Editing a nanobody against a Bacillota PpiC domain-containing protein

The target is a PpiC domain-containing protein from Bacillota: MAFKKALECDEATDEELKNYYNEFKDEFSEPESRSASHILVDNEAKAKDIKAKIDKGEDFASLAKEHSACPSKANGGDLGTFHRGQMVKEFDDKVFSMNIGEISEPVKTQFGYHIIKLNKINEAKNKSFDEVKDEVRAHVMQIKQMNAFKKVIDSLKDKYKPEIFV

The starting nanobody, numbered sequentially along its chain: QVQLVESGGGLVQAGDSLRLSCAASGLTSSIDVMGWFRQAPGREREFVASIDLDGDTTYGTDSVKGRFAISRDNAKNTMYLQMNSLKPEDTAVYYCAAAKNLLMLPRGGYWGQGTQVTVSS

Co-folded model of the target and the binder:
Amino acid sequence: MAFKKALECDEATDEELKNYYNEFKDEFSEPESRSASHILVDNEAKAKDIKAKIDKGEDFASLAKEHSACPSKANGGDLGTFHRGQMVKEFDDKVFSMNIGEISEPVKTQFGYHIIKLNKINEAKNKSFDEVKDEVRAHVMQIKQMNAFKKVIDSLKDKYKPEIFV
Amino acid sequence: QVQLVESGGGLVQAGDSLRLSCAASGLTSSIDVMGWFRQAPGREREFVASIDLDGDTTYGTDSVKGRFAISRDNAKNTMYLQMNSLKPEDTAVYYCAAAKNLLMLPRGGYWGQGTQVTVSS
């Protein structure tokens, strides 16, 4: 009874939550990401032909549906959003060097040759306090519970003198 | 938690067939693609084939295309690789992988422990 009651701690206040968030804001950061589409083909000559068609104004998504060997062809070649280091190396390196709306030259990977369209750049940013408030509360409560536990342990050490255990 | 377990490997002779299985558990809605890679001794890991939730497939080199067929059983969460007309150069450890999309399989995917396939001449 008394030991369990001594481990209880008060709920975190909004001030405690905001102080934790401001001190550890980088732990709530979102890393940079890109959104891109691609067309995957098995040889460089076909990739160059597709690039030339896109440069002449043919629709990227239509060419992906017709020619791509990747399942993403069903959605016009759309790969969604991803972070640096998630994609196969050559693709990843190229995508993170591109400008929005750029159509790449052929990029070789272990899957074949890719024509890449960069759709969106998301810069690294910190999430707002409101977005992560529940996560912040969990961290603060864990700290408060550990501090309550430490006070109990320190109290027991003072009462029973440590030399008994050395 | 995503777990992938390969089975069906073994020792066979050139010209034989094998079917590899990959039993998956803990798959989330964010995992759309499963695939097979292989690694022969002293070589880099090589993409073999992939299949998405809709059954769309991608195959690696021409030497694999036409001899191997990837399939999946969504009810059992199991992916298969049917390997026909096996050659000594198909000897490798075969790995099951799963990821959000094809391009994430090599670096951003989940991996099984592998199953050995040995093809004697």

Every structure and effect reported here comes from computer prediction, with none measured.

The first candidate has leucine in place of Met104, a binder CDR3 residue that rests against target Gln86 and Met87. This variant is predicted to be a far weaker binder than the starting design. It has no reliable pose, so its contacts are unknown. Leucine is similarly hydrophobic, but its branched shape may not follow this surface as flexible methionine does.

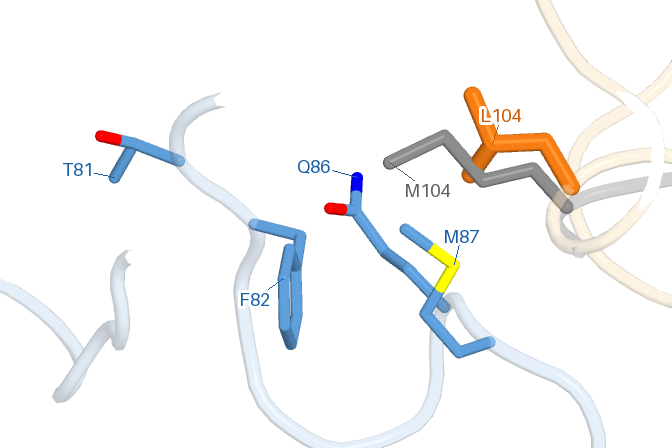
Leucine (orange) in place of Met104 (gray), with target Thr81, Phe82, Gln86 and Met87 (blue). Dashes in these pictures mark polar contacts in a single prediction; the text follows the consensus of the predictions, so the two can differ.

Next comes methionine in place of Pro106, which lies against target Val88 and Phe111. Computed binding is much weaker, and the model cannot place the binder with confidence. Proline's ring restricts the backbone, so it may shape CDR3 as well as supply a compact nonpolar surface.

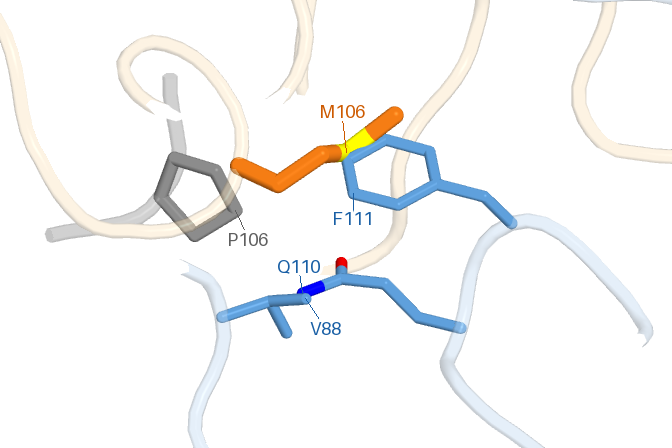
Methionine in place of Pro106, overlaid on the earlier pose, with target Val88, Gln110 and Phe111.

Another candidate has tyrosine in place of Leu103. This leucine sits among target His38, Leu79, Met87, Phe91, Phe111 and His114, and forms a backbone-to-backbone hydrogen bond with Val88. The variant is modelled to engage the target far less strongly than the starting design. No dependable pose emerges. The largely nonpolar pocket is probably a poor match for a bulky ring with a hydroxyl.

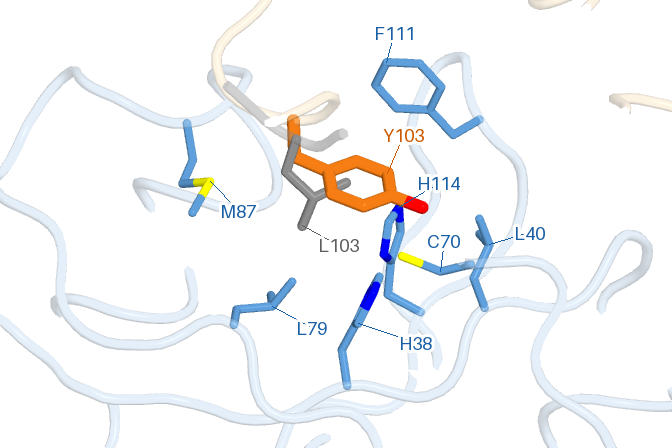
Tyrosine in place of Leu103, with target His38, Leu40, Cys70, Leu79, Met87, Phe111 and His114.

The same pocket is offered arginine in place of Leu103. Predicted affinity goes down sharply, and the pose is again uncertain. Arginine is longer than leucine, and burying its charge among these side chains is likely to be costly.

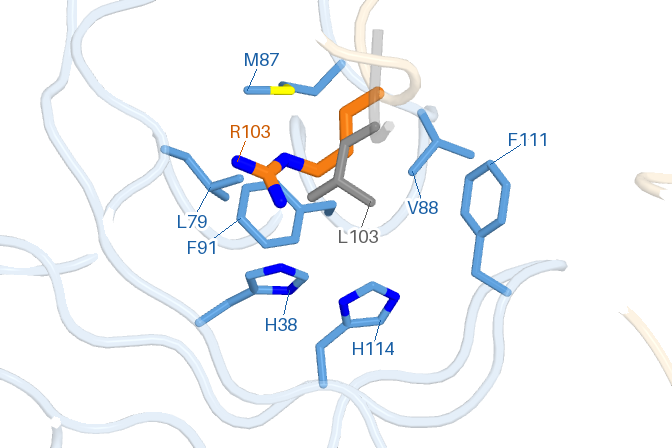
Arginine in place of Leu103, overlaid on the earlier pose, with target His38, Leu79, Met87, Val88, Phe91, Phe111 and His114.

Consider isoleucine in place of Leu102, which touches target Cys70 and Phe111. Relative to the starting design, expected affinity is lowered. Isoleucine keeps the Phe111 contact but loses Cys70, perhaps because branching nearer the backbone changes where the side chain can reach.

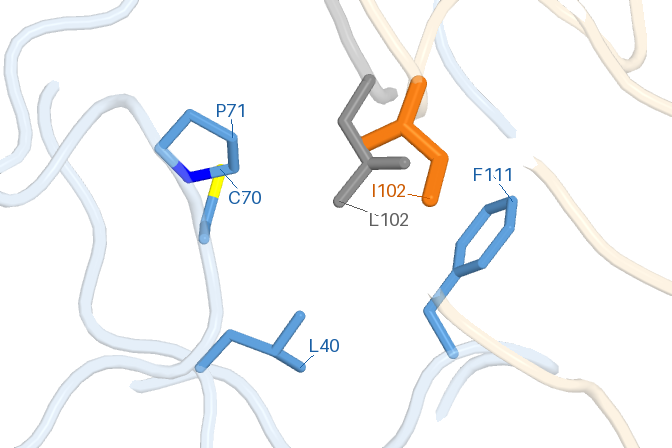
Isoleucine in place of Leu102, with target Leu40, Cys70, Pro71 and Phe111.

Farther along CDR3 comes serine in place of Gly108, which only grazes target Gln86. Computationally, this binder compares favorably with the starting design. Ser108 makes a hydrogen bond to the Gln86 backbone, which plausibly secures this end of the loop. The edit is carried forward, and this becomes the best design so far.

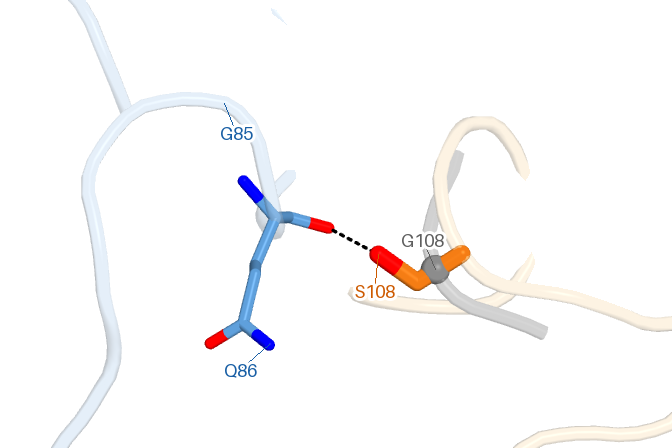
Serine in place of Gly108, with target Gly85 and Gln86.

Built on that design, the next candidate has valine in place of Met104, the residue lying along target Gln86 and Met87. It is predicted to be much the weaker binder. Valine hardly meets either residue, which suggests that hydrophobicity is of little use here without methionine's reach.

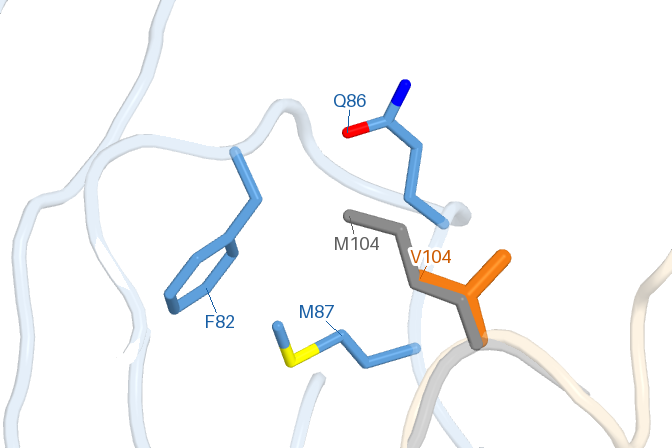
Valine in place of Met104, with target Phe82, Gln86 and Met87.

The same stretch of target then meets asparagine in place of Met104. Computed binding is far weaker than for the best design so far. Asparagine forms a hydrogen bond to the Gln86 backbone, but this apparently cannot make up for the lost packing against Gln86 and Met87.

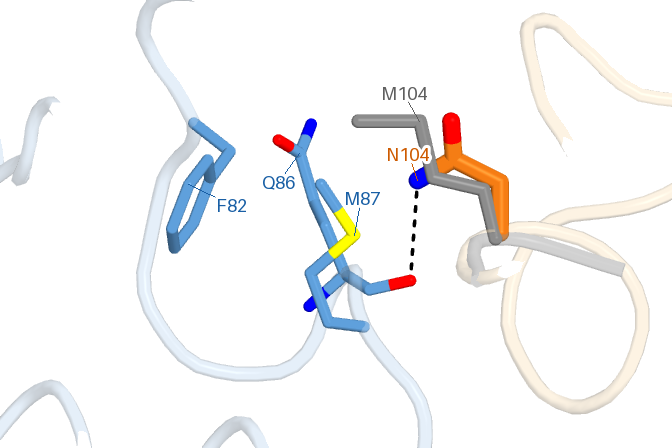
Asparagine in place of Met104, with target Phe82, Gln86 and Met87.

Isoleucine in place of Leu102, the neighbor of target Cys70 and Phe111, returns with Ser108 now present. The variant is modelled to engage the target less strongly than the best design so far. Again only the Phe111 contact survives. Ser108 gains packing on Gln86, while a salt bridge from binder Lys65 to target Asp42 disappears. Losing Cys70 in both backgrounds supports the idea that leucine's shape matters.

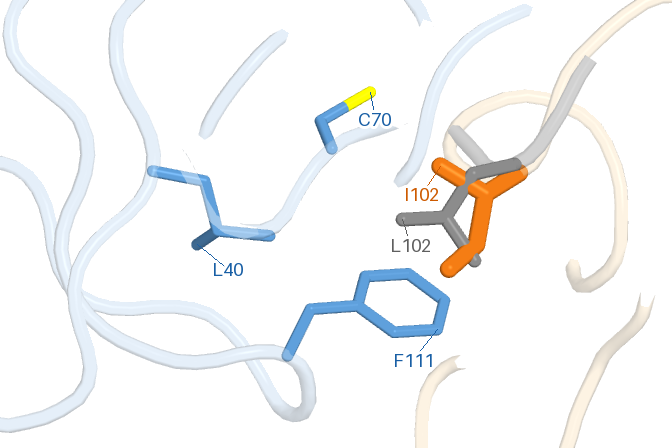
Isoleucine in place of Leu102, with target Leu40, Cys70 and Phe111.

The next candidate has serine in place of Met104, beside target Gln86 and Met87. Predicted affinity goes down. Serine scarcely reaches either residue. Binder Pro106 picks up target Gln110, but the binder loses its Lys65 salt bridge, the Arg107 contact with Val88 and the Ser108 hydrogen bond. Lost methionine packing is again a likely cause, though the contacts do not explain why serine costs less than valine or asparagine.

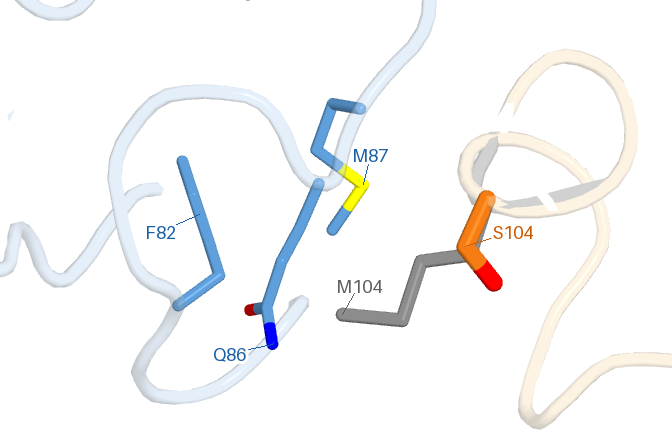
Serine in place of Met104, with target Phe82, Gln86 and Met87.

Consider histidine in place of Ser108, which bonds to the backbone of target Gln86. Expected affinity is about level with the best design so far. Histidine both hydrogen-bonds to Gln86 and leans against it, so the position seems to accept a larger polar residue that keeps such a link. Serine stays.

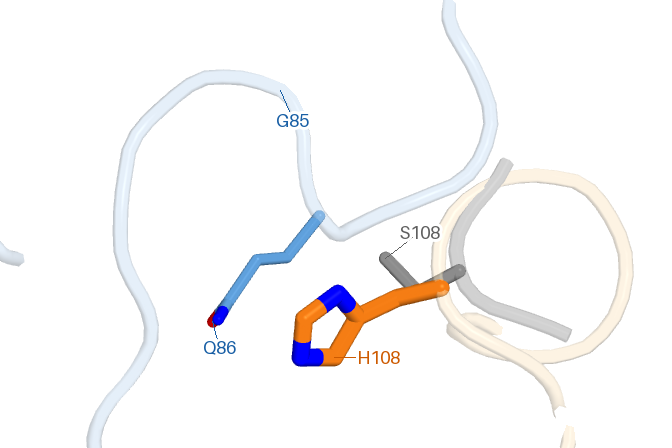
Histidine in place of Ser108, with target Gly85 and Gln86.

The same Gln86 partner is then changed again, with proline in place of Ser108. Computationally, this binder compares very unfavorably with the best design so far. Proline makes no lasting contact with the target. It cannot donate a hydrogen bond, and its ring may also force an unsuitable bend in the loop.

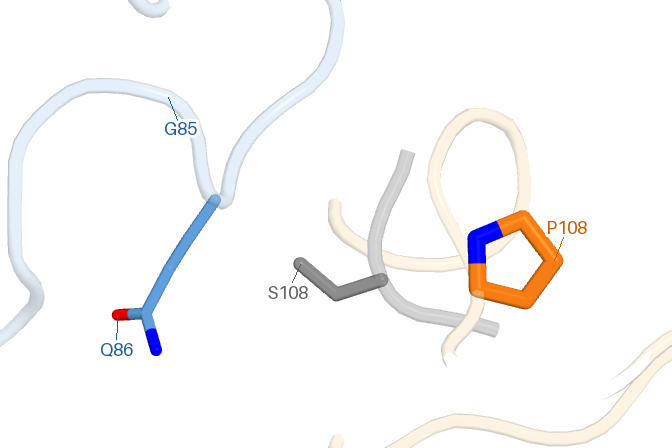
Proline in place of Ser108, with target Gly85 and Gln86.

Back in the pocket lined by target Met87, Phe91 and their neighbors, a candidate has phenylalanine in place of Leu103. It is predicted to be a far weaker binder. The ring keeps the Val88 backbone bond and most pocket contacts, but trades Met87 and Phe91 for Leu40 and Cys70. The binder also loses the Thr58 hydrogen bond to the target Ala69 backbone, the Lys65 salt bridge and the Ser108 bond. Even a nonpolar ring seems too bulky to sit as leucine does.

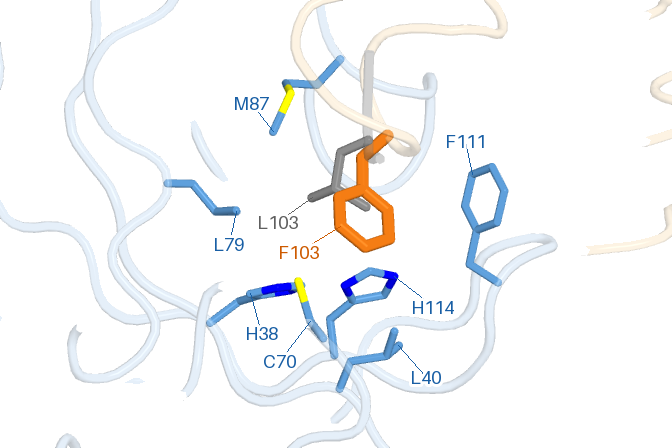
Phenylalanine in place of Leu103, with target His38, Leu40, Cys70, Leu79, Met87, Phe111 and His114.

One position earlier comes tyrosine in place of Leu102, against target Cys70 and Phe111. Computed binding is much weaker. Tyrosine keeps both contacts and adds Leu40 and Pro71, and binder Arg107 gains a salt bridge to target Asp92. However, binder Leu103 loses target His38, and the Thr58 bond and Lys65 salt bridge go. The ring may win its extra contacts by shifting the rest of the binder.

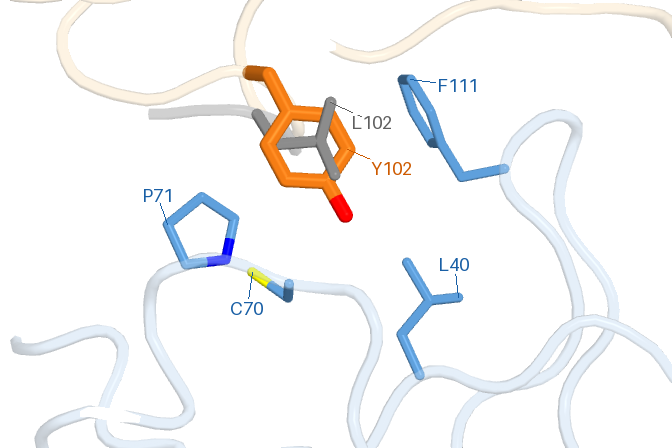
Tyrosine in place of Leu102, with target Leu40, Cys70, Pro71 and Phe111.

The next candidate has glutamate in place of Arg107, which hydrogen-bonds to the backbone of target Gly85 and Met87 and lies against Gly85, Val88 and Lys89. The variant is modelled to engage the target about as strongly as the best design so far. Glutamate only packs against Met87, so neither a positive charge nor arginine's bonds appear essential. The contacts do not show what compensates, and arginine stays.

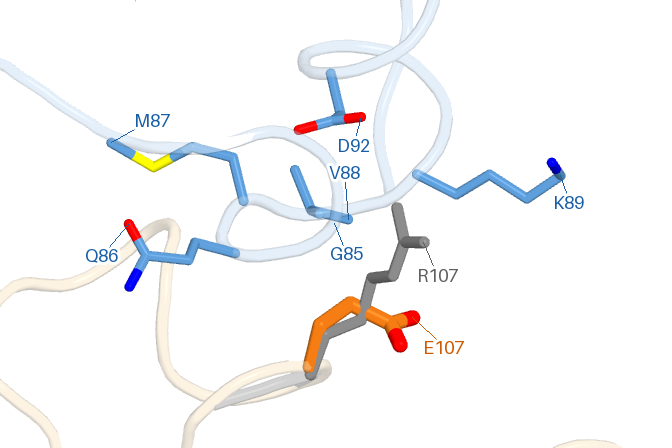
Glutamate in place of Arg107, with target Gly85, Gln86, Met87, Val88, Lys89 and Asp92.

In CDR2, a candidate has glycine in place of Asp56, which just brushes target Pro71. Predicted affinity goes up. Glycine has no persistent target contact, but binder Tyr59 now packs against target Leu40 and Ala69 and hydrogen-bonds to the Phe111 backbone. The Thr58 bond and Lys65 salt bridge are lost. The benefit looks indirect: removing the charge or freeing the backbone may let CDR2 settle differently. This edit is carried forward into the best design so far.

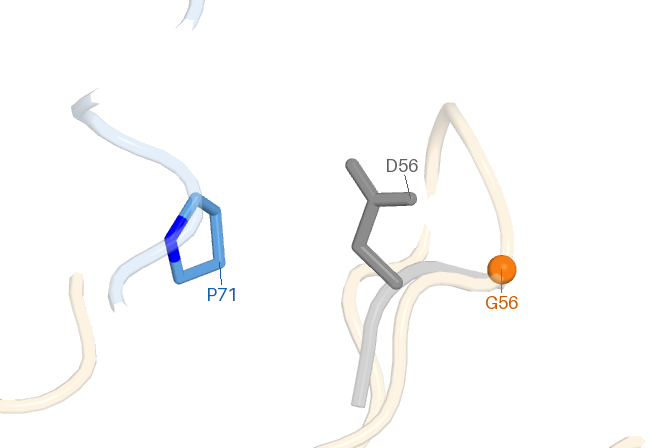
Glycine in place of Asp56, with target Pro71.

That design then receives serine in place of Arg107, the residue spanning target Gly85, Met87, Val88 and Lys89. Expected affinity is greatly lowered. Serine keeps a bond to the Gly85 backbone and touches Gln86, but loses the other contacts, and the Ser108 hydrogen bond goes too. Binder Met104 gains target Phe82, and binder Asp62 no longer sits near the like-charged target Asp42, yet neither change offsets the loss. Since glutamate is tolerated, length may matter more than charge here, although the two edits are made in different backgrounds.

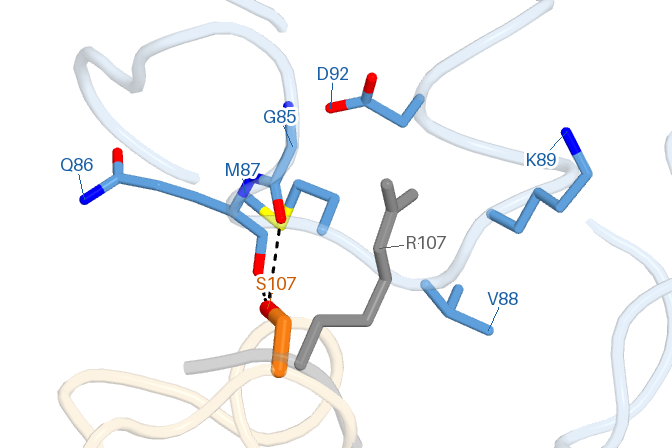
Serine in place of Arg107, with target Gly85, Gln86, Met87, Val88, Lys89 and Asp92.

The best design overall has serine in place of Gly108 and glycine in place of Asp56. It is predicted to bind far better than the start, with a confidently modelled interface. Its sequence is: QVQLVESGGGLVQAGDSLRLSCAASGLTSSIDVMGWFRQAPGREREFVASIDLDGGTTYGTDSVKGRFAISRDNAKNTMYLQMNSLKPEDTAVYYCAAAKNLLMLPRSGYWGQGTQVTVSS

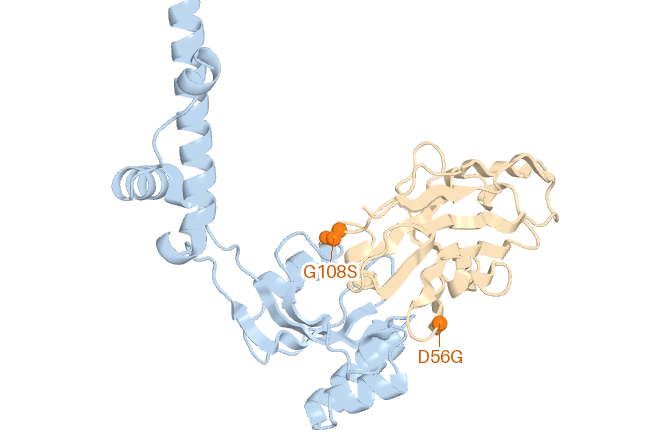
The final complex, with the target pale blue, the binder pale orange and side chains that differ from the start as orange spheres.

Against this target, the predictions favor a closely fitted, mostly nonpolar CDR3. Binder Leu103 fills the pocket around target His38, Met87, Phe91, Phe111 and His114 while bonding to the Val88 backbone. Beside it, the binder does best with leucine at 102 against Cys70 and Phe111, methionine at 104 along Gln86 and Met87, and proline at 106 against Val88 and Phe111. Position 107 appears to need a longer side chain, with either charge tolerated, and 108 a polar one that can hydrogen-bond to Gln86.

Outside CDR3, glycine is favored at binder position 56, with Tyr59 against target Leu40, Ala69 and Phe111. Binder Phe47 also meets Gln110 and Phe111, and Asp52 meets Pro71, though these two positions and Tyr59 are untested by edits. The predictions disfavor aromatic rings at 102 or 103, isoleucine at 102, arginine at 103, branched or short polar residues at 104, methionine at 106, serine at 107 and proline at 108.